# Shaping an antibody interface against a barstar domain protein

The target is a bacterial barstar (barnase inhibitor) domain-containing protein: MPHTATADPFGPVIFTYSRRQAIEDGVLVDVTEAAREAGFRIPVALSRNAWNRLVALPDGYRGFQDEAGRLWDVLWMARHHALRAADSDRVTMCVLVRDVRKDLRDSDRPPRRHFPIVAIGPGDHAEPVITIMFPEDD

The starting antibody Fv, numbered sequentially along each chain, is: VH: QVQLVQSGAEVKKPGASVKVSCKAFGYTFTKYVMHWVRQAPGQGLEWVGWILAKNGETNYAQKFQGRVTMTRDTSISTAYMELSRLRSDDTAVYYCARLSRLLPYFDIWGQGTMVTVSS VL: DIQMTQSPSSVSASVGDRVTIACRASESVSIFLNWYQQRPGKAPQLLIYAADDLDSGVPSRFSGSGSGTDFTLTINSLQPEDFATYYCQQLYETPYTFGGGTKLEIK

Here is the predicted structure of the unmutated complex.
């Protein structure tokens, strides 16, 4: 506890974990360039968990999906929901993702619904940014 | 109806302080970042700093560090910029500007507050 | 700090002319470059954001281009209302710096 602090027994936080650091550590996956194609004009990132669940394809994948197409679906839906959110800081989106079987081929079942969060809020410089994540990533 | 309305012109002597207000209308004040930009007569635009309306966190340009204090009162949707130890080269129009939440630009500007520092 | 250098500092031109204004950043700002128009006694007004996107209601004679460090504002077929001062601004990292301005005057 700093000698001069009266309201905080642990003192002020001297160092915070930045968005830049999170991207460098791989906690966030920077997708800003791909997001421009979907119509975003601000930085966009996925949590590592969201990337793994919504975009990533396993090594040796033998189907007809690709990560760019999966990422496009996520980004398009994220933008759609963000534009409807007005002043909300967080909105749940829905995106369909086709599963990959143990034999590394595409599932014949209908794509599954996933409900990540679009978090709208300031980045390290108070600039507008989007983070796509699942509730457990918070 | 979204707008920012600033306090009136001020005349100050060197060494004094000035506090400019910026009242927000027609939007949720605590959801946005407020920026301050100044312009000396006949000169260009200069960024002063920002304040997060939600929690009061601030960031100031190095030139103003130690002389500027930005605050807000969420109960009346008003941001403030106070500049101390004024000198003649602080004479400028001071603007508040709201940063868009989804686009990378200042989407609403106040009308400006002329601050004149003279002896 | 990212320094923004505008050129020229002033331009004398006639109605109907094509005018080009350059803006250079001291380091990359990606596409996060805006152009503002300012008339005397008024607050700046956004023309272009994200390097090349026109703000709503801005005439199509205005266009922007560039990414990284080199950006251009072009005004095709200059109109009387276009005589004003133009500023570029980076919104990549704080301090959010502006170019020094380009004053466009009637010839």
């Amino acid at each position: 506890m700093p000698h001069t602090a009266t309201a905080d027994p642990f003192g002020p936080v001297i160092f915070t974990y930045s968005r830049r650091q999170a991207i460098e550590d791989g906690v966030l996956v920077d997708v800003t360039e791909a997001a421009r194609e979907a119509g975003f004009r601000i930085p966009v990132a996925l949590s590592r968990n969201a990337w793994n669940r919504l975009v990533a394809l396993p090594d040796g994948y033998r189907g007809f999906q690709d990560e760019a197409g999966r990422l496009w679906d996520v980004l398009w839906m994220a933008r759609h929901h963000a534009l409807r959110a007005a002043d909300s800081d967080r909105v749940t989106m829905c995106v369909l993702v086709r599963d990959v079987r143990k034999d590394l081929r595409d599932s014949d079942r209908p794509p599954r619904r996933h409900f990540p969060i679009v978090a709208i809020g300031p980045g390290d410089h108070a600039e507008p940014v989007i983070t796509i994540m699942f509730p457990e990533d918070d | 109806q979204v707008q920012l309305v600033q306090s009136g012109a001020e005349v100050k002597k060197p060494g004094a302080s000035v506090k400019v207000s910026c009242k927000a209308f027609g939007y949720t004040f605590t959801k946005y970042v407020m920026h301050w930009v100044r312009q000396a007569p006949g000169q260009g635009l200069e960024w002063v700093g920002w304040i997060l309306a939600k929690n009061g966190e601030t960031n100031y340009a190095q030139k103003f560090q130690g002389r500027v204090t930005m605050t807000r009162d969420t109960s009346i949707s008003t941001a403030y910029m106070e500049l101390s130890r004024l000198r003649s080269d602080d004479t400028a129009v001071y603007y508040c500007a709201r940063l868009s939440r989804l686009l990378p630009y200042f989407d609403i500007w106040g009308q400006g507050t002329m601050v004149t520092v003279s002896s | 700090d990212i320094q923004m250098t505008q050129s020229p500092s002033s331009v004398s031109a006639s109605v109907g002319d094509r005018v080009t204004i350059a803006c250079r950043a001291s380091e990359s700002v990606s596409i996060f470059l805006n152009w503002y128009q300012q008339r005397p006694g008024k607050a700046p007004q956004l023309l272009i954001y994200a390097a090349d996107d026109l703000d709503s209601g801005v005439p199509s004679r205005f266009s922007g281009s560039g990414s990284g460090t080199d950006f251009t504002l072009t005004i095709n077929s200059l109109q009387p209302e276009d005589f004003a001062t133009y500023y570029c601004q980076q919104l990549y990292e704080t301090p959010y710096t502006f170019g020094g301005g380009t004053k466009l005057e009637i010839k």

All structures and all gains or losses in binding are computed predictions, and none has been checked by experiment.

## Target R41 and the VH CDR3 loop

The first mutant is VL D53->L, which replaces a CDR2 aspartate that forms a salt bridge with target R41. It is predicted to bind more weakly, so the starting Fv remains the working design. Leucine still rests against the arginine, but nonpolar contact probably cannot repay the loss of the charge pair.

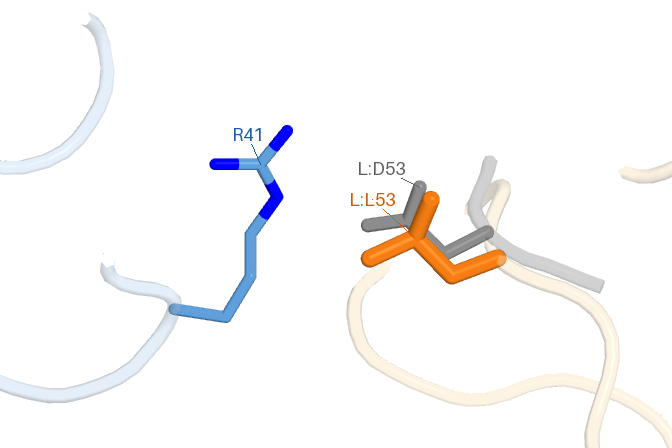
VL D53->L beside target R41, with the old side chain in gray, the new one in orange and the target in blue. Only one of the repeated predictions is pictured each time, with dashes for its possible hydrogen bonds; a bond that most other predictions lack is treated as absent in the text.

VH P104->I changes a CDR3 proline lying against target R41 and I42. The modelled interface deteriorates, and proline stays. Isoleucine touches target I42, E127 and P128 but leaves R41. Farther away, VH T28 and Y32 lose their hydrogen bonds to target D87, and VH L52 leaves target P122, although VH K31 gains a bond to the D87 backbone. Proline's rigidity may help seat the whole VH surface.

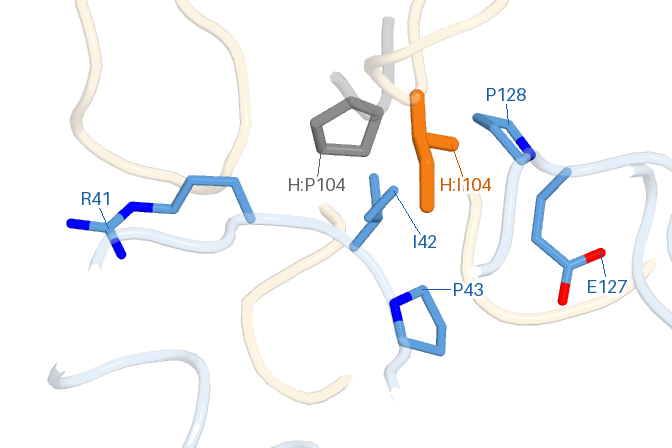
VH P104->I with target R41, I42, P43, E127 and P128.

VH L102->W enlarges a residue nestled against target A82, L83 and I120. The calculation strongly disfavors the swap, and it is dropped. The model gives no reliable placement, so the new contacts are unknown. Plausibly, this hydrophobic patch has room for leucine but not for an indole ring.

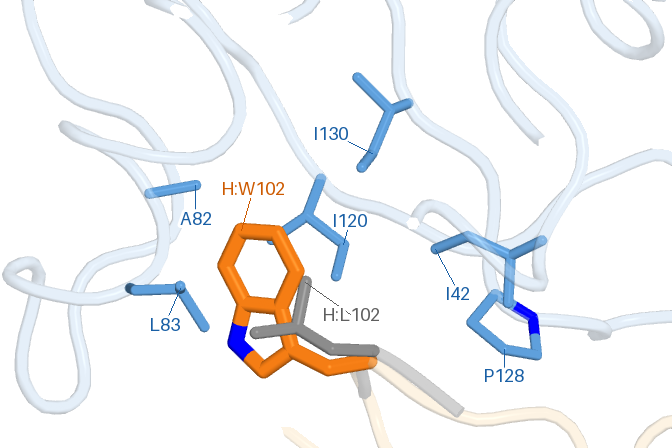
VH L102->W among target I42, A82, L83, I120, P128 and I130.

## The CDR3 loops around target H125 to P128

VL E93->K reverses the charge of a CDR3 residue that leans on target H125. This mutant is predicted to bind more tightly and becomes the working design. Lysine touches the same histidine, so the contacts do not explain the gain. Longer-range attraction to acidic target residues is one possibility.

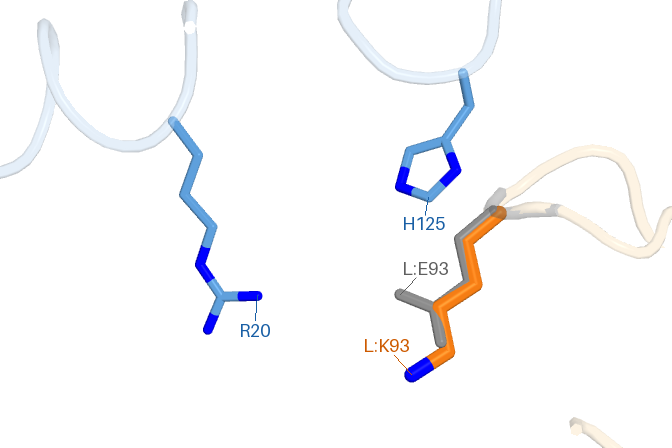
VL E93->K with target R20 and H125.

The next mutant combines VH L99->N and VH L103->V. The first leucine lies against target E127 and P128, while the second only grazes target R41, I42 and P128. The modelled interface deteriorates sharply, and neither swap is kept. Asparagine hydrogen-bonds to the backbone of target A126, and valine brushes I42 and P128. Losing nonpolar contact at VH 99 is a likely cost, but the two effects cannot be separated.

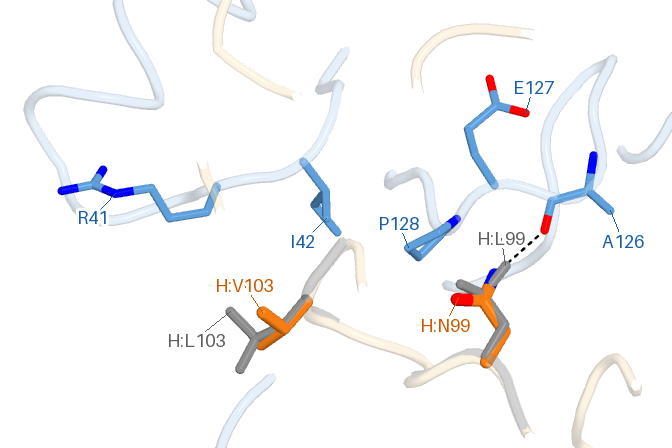
VH L99->N and L103->V with target R41, I42, A126, E127 and P128.

VH L103->E puts an acid in place of that same leucine at the fringe of target R41, I42 and P128. The swap is expected to help and joins the working design. Glutamate stays just as loosely engaged, while VH K31 gains contact with target D87. A negative charge near target R41 may be useful, although no salt bridge appears in the model.

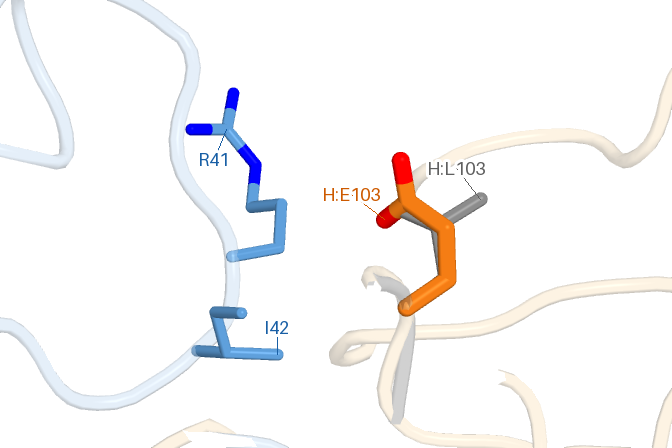
VH L103->E near target R41 and I42.

VH R101->L and VH E103->D come together. The arginine hydrogen-bonds to the backbone of target A86 and S88 and lies against D87 and I120, whereas the glutamate skims target R41, I42 and P128. Predicted binding is much weaker, and the working design stands. The mutant cannot be positioned with confidence. A leucine side chain cannot donate hydrogen bonds, which makes the loss of arginine the main suspect, though the shorter acid may contribute.

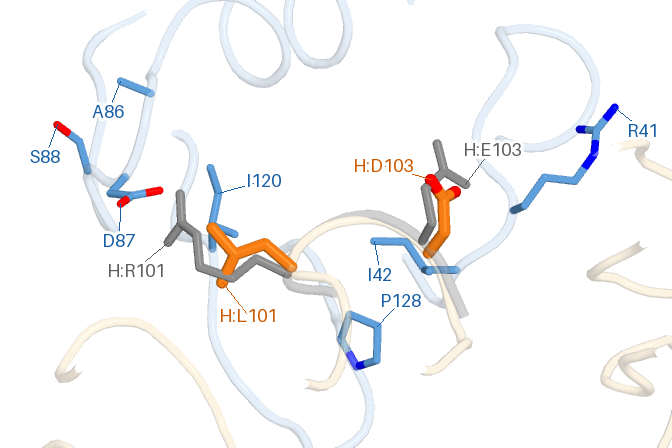
VH R101->L and E103->D, laid onto the earlier design's pose, with target R41, I42, A86, D87, S88, I120 and P128.

## The VL face around target R41 to P43

VL D53->W exchanges the salt bridge partner of target R41 for a large aromatic residue. The calculation disfavors it, and aspartate is retained. Tryptophan does lie against the arginine. Aromatic rings can interact well with cations, but here a complementary charge seems to be worth more.

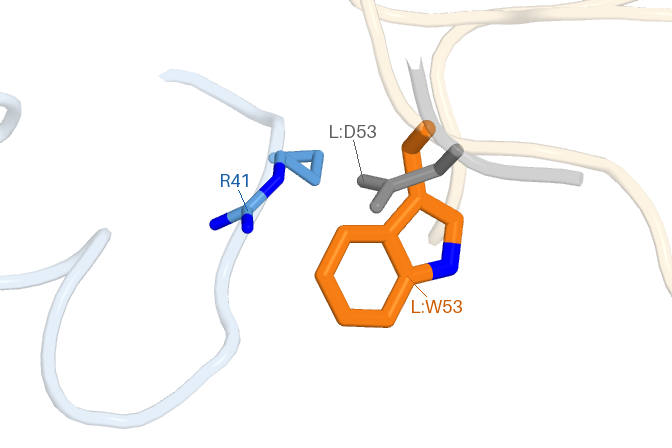
VL D53->W beside target R41.

Now VL F32->Y is paired with VL T94->S. The CDR1 phenylalanine contacts target I42 and P43. The CDR3 threonine rests against target H125 and hydrogen-bonds to it through backbone and side chain. The modelled interface improves, and both swaps enter the working design.

Tyrosine keeps only the contact with target P43, and serine only its backbone bond to target H125. Meanwhile, VH R101 gains hydrogen bonds to the backbone of target D87 and I120. The Fv may settle into a position that suits this arginine better, but this mutant alone cannot show which swap is responsible.

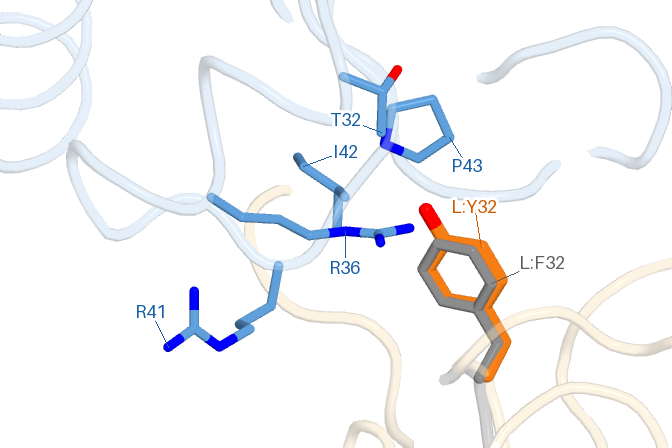
VL F32->Y with target T32, R36, R41, I42 and P43.

VL D53->W returns in this new background, where the aspartate both presses against target R41 and forms a salt bridge with it. The mutant is predicted to bind more weakly and is set aside. Tryptophan preserves the packing without the charge pair, which strengthens the inference that charge matters here.

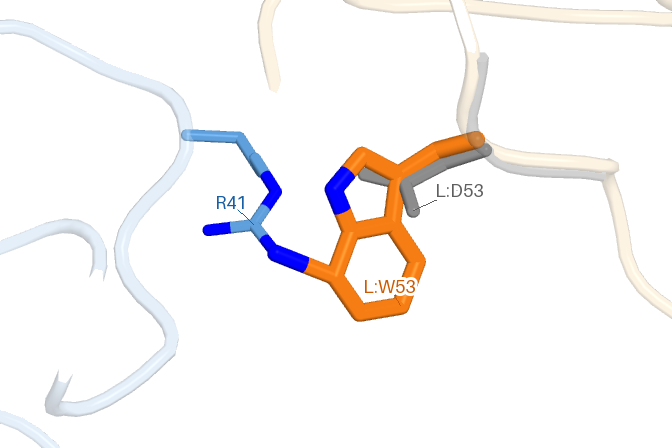
VL D53->W in the updated background, with target R41.

## The flanks at target D89 and R41

VH K54->V and VL Y49->R alter separate parts of the site. The CDR2 lysine forms a salt bridge with target D89, and the framework tyrosine makes glancing contact with target R41. Together the swaps are expected to hurt badly, and both are discarded. Neither new residue holds a stable contact with the target, though VH W50 now touches target H125. The lost salt bridge, repulsion between the new arginine and target R41, or both could be responsible.

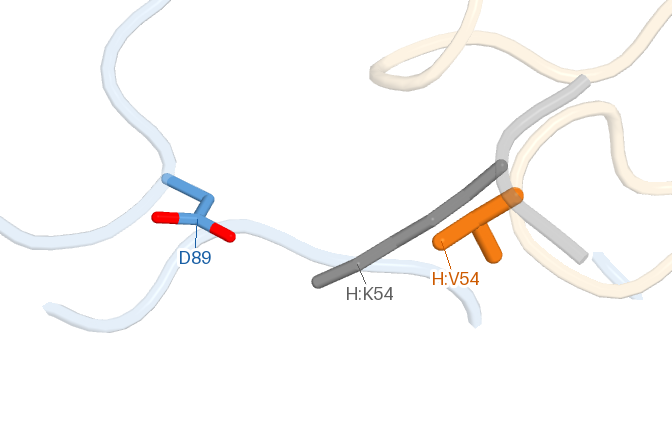
VH K54->V beside target D89.

## The VL loops from target P43 to H125

VL Y32->F removes the hydroxyl from the ring touching target P43, restoring the original residue while keeping VL S94. Predicted binding is about the same, and the working design keeps tyrosine. Phenylalanine contacts target I42 as well as P43, and VH W50 gains packing against target H125 and a hydrogen bond to its backbone. Since either ring serves, the earlier paired gain probably owes more to VL T94->S.

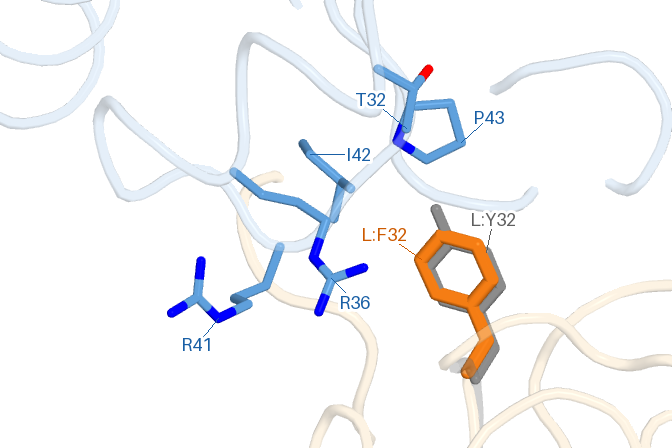
VL Y32->F with target T32, R36, R41, I42 and P43.

VL A50->Y replaces a small CDR2 residue that sits against target R41. The mutant is strongly disfavored by the calculation, so alanine stays. Its placement is too uncertain for contacts to be read. Where a methyl group already reaches the target, a phenol ring probably causes crowding.

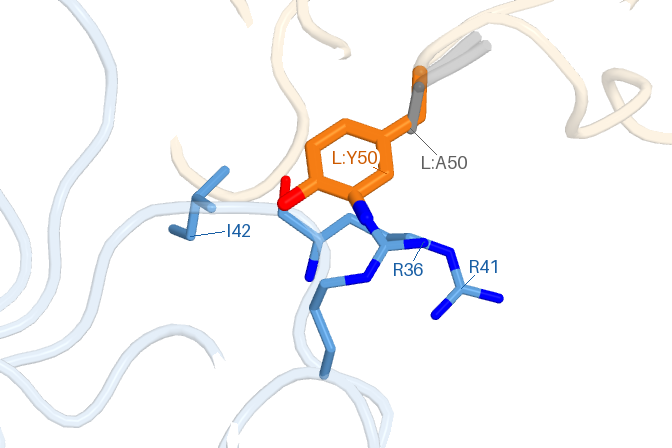
VL A50->Y with target R36, R41 and I42.

VL Y96->V shrinks a CDR3 residue that lies against target H125 and hydrogen-bonds to its backbone. Expected binding is essentially unchanged, and the swap is not carried forward. Valine makes no lasting contact with the target, and VH R101 loses its bond to the backbone of target I120. The contacts do not explain why these losses are tolerated, a reminder that a visible hydrogen bond need not add much net stability.

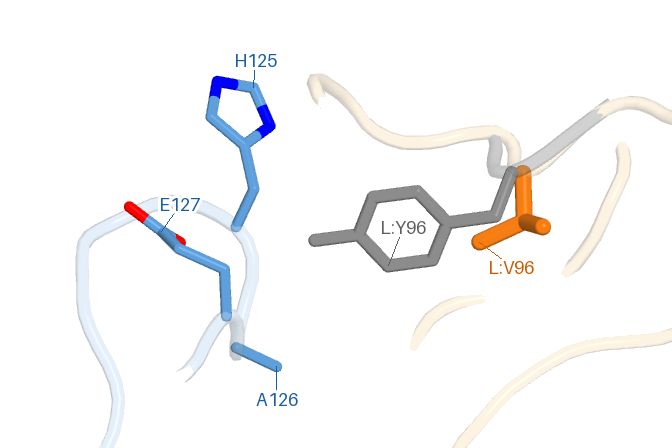
VL Y96->V with target H125, A126 and E127.

## The whole interface

The best design overall carries VH L103->E with VL F32->Y, E93->K and T94->S, and is predicted to bind much more tightly than the starting Fv.

Its sequence is: VH: QVQLVQSGAEVKKPGASVKVSCKAFGYTFTKYVMHWVRQAPGQGLEWVGWILAKNGETNYAQKFQGRVTMTRDTSISTAYMELSRLRSDDTAVYYCARLSRLEPYFDIWGQGTMVTVSS VL: DIQMTQSPSSVSASVGDRVTIACRASESVSIYLNWYQQRPGKAPQLLIYAADDLDSGVPSRFSGSGSGTDFTLTINSLQPEDFATYYCQQLYKSPYTFGGGTKLEIK

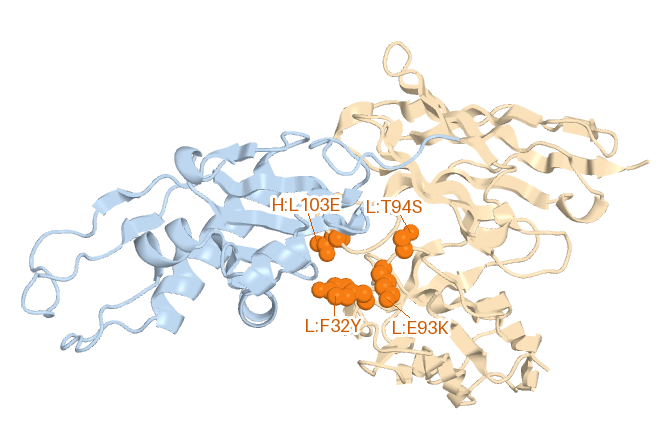
The final complex, with the target in pale blue, the binder in pale orange and the side chains that differ from the start as orange spheres.

The predictions favor a VH CDR3 that combines close fit with polar anchoring. Leucine at VH 102 suits the hydrophobic patch of target A82, L83 and I120, and proline at VH 104 suits target R41 and I42. Arginine at VH 101 bonds to the target backbone at A86 to S88 and I120, and leucine at VH 99 covers target P128, although both were changed only in paired swaps.

Around this core, the calculation favors complementary charge. Target R41 is best met by aspartate at VL 53, with glutamate nearby at VH 103 and a small residue at VL 50. In the model, target D89 pairs with lysines at VH 31 and 54, and target D87 takes hydrogen bonds from VH T28 and Y32, though none of these was tested alone. Near target H125, lysine at VL 93 and probably serine at VL 94 are preferred. VL 32 accepts phenylalanine or tyrosine, and VL 96 tolerates valine.

The predictions argue against large rings at VH 102 or VL 50, hydrophobic replacements at VL 53, and isoleucine at VH 104. With less certainty, they also warn against removing the positive charge at VH 54 or 101, making VH 99 polar, or placing an arginine at VL 49 beside target R41.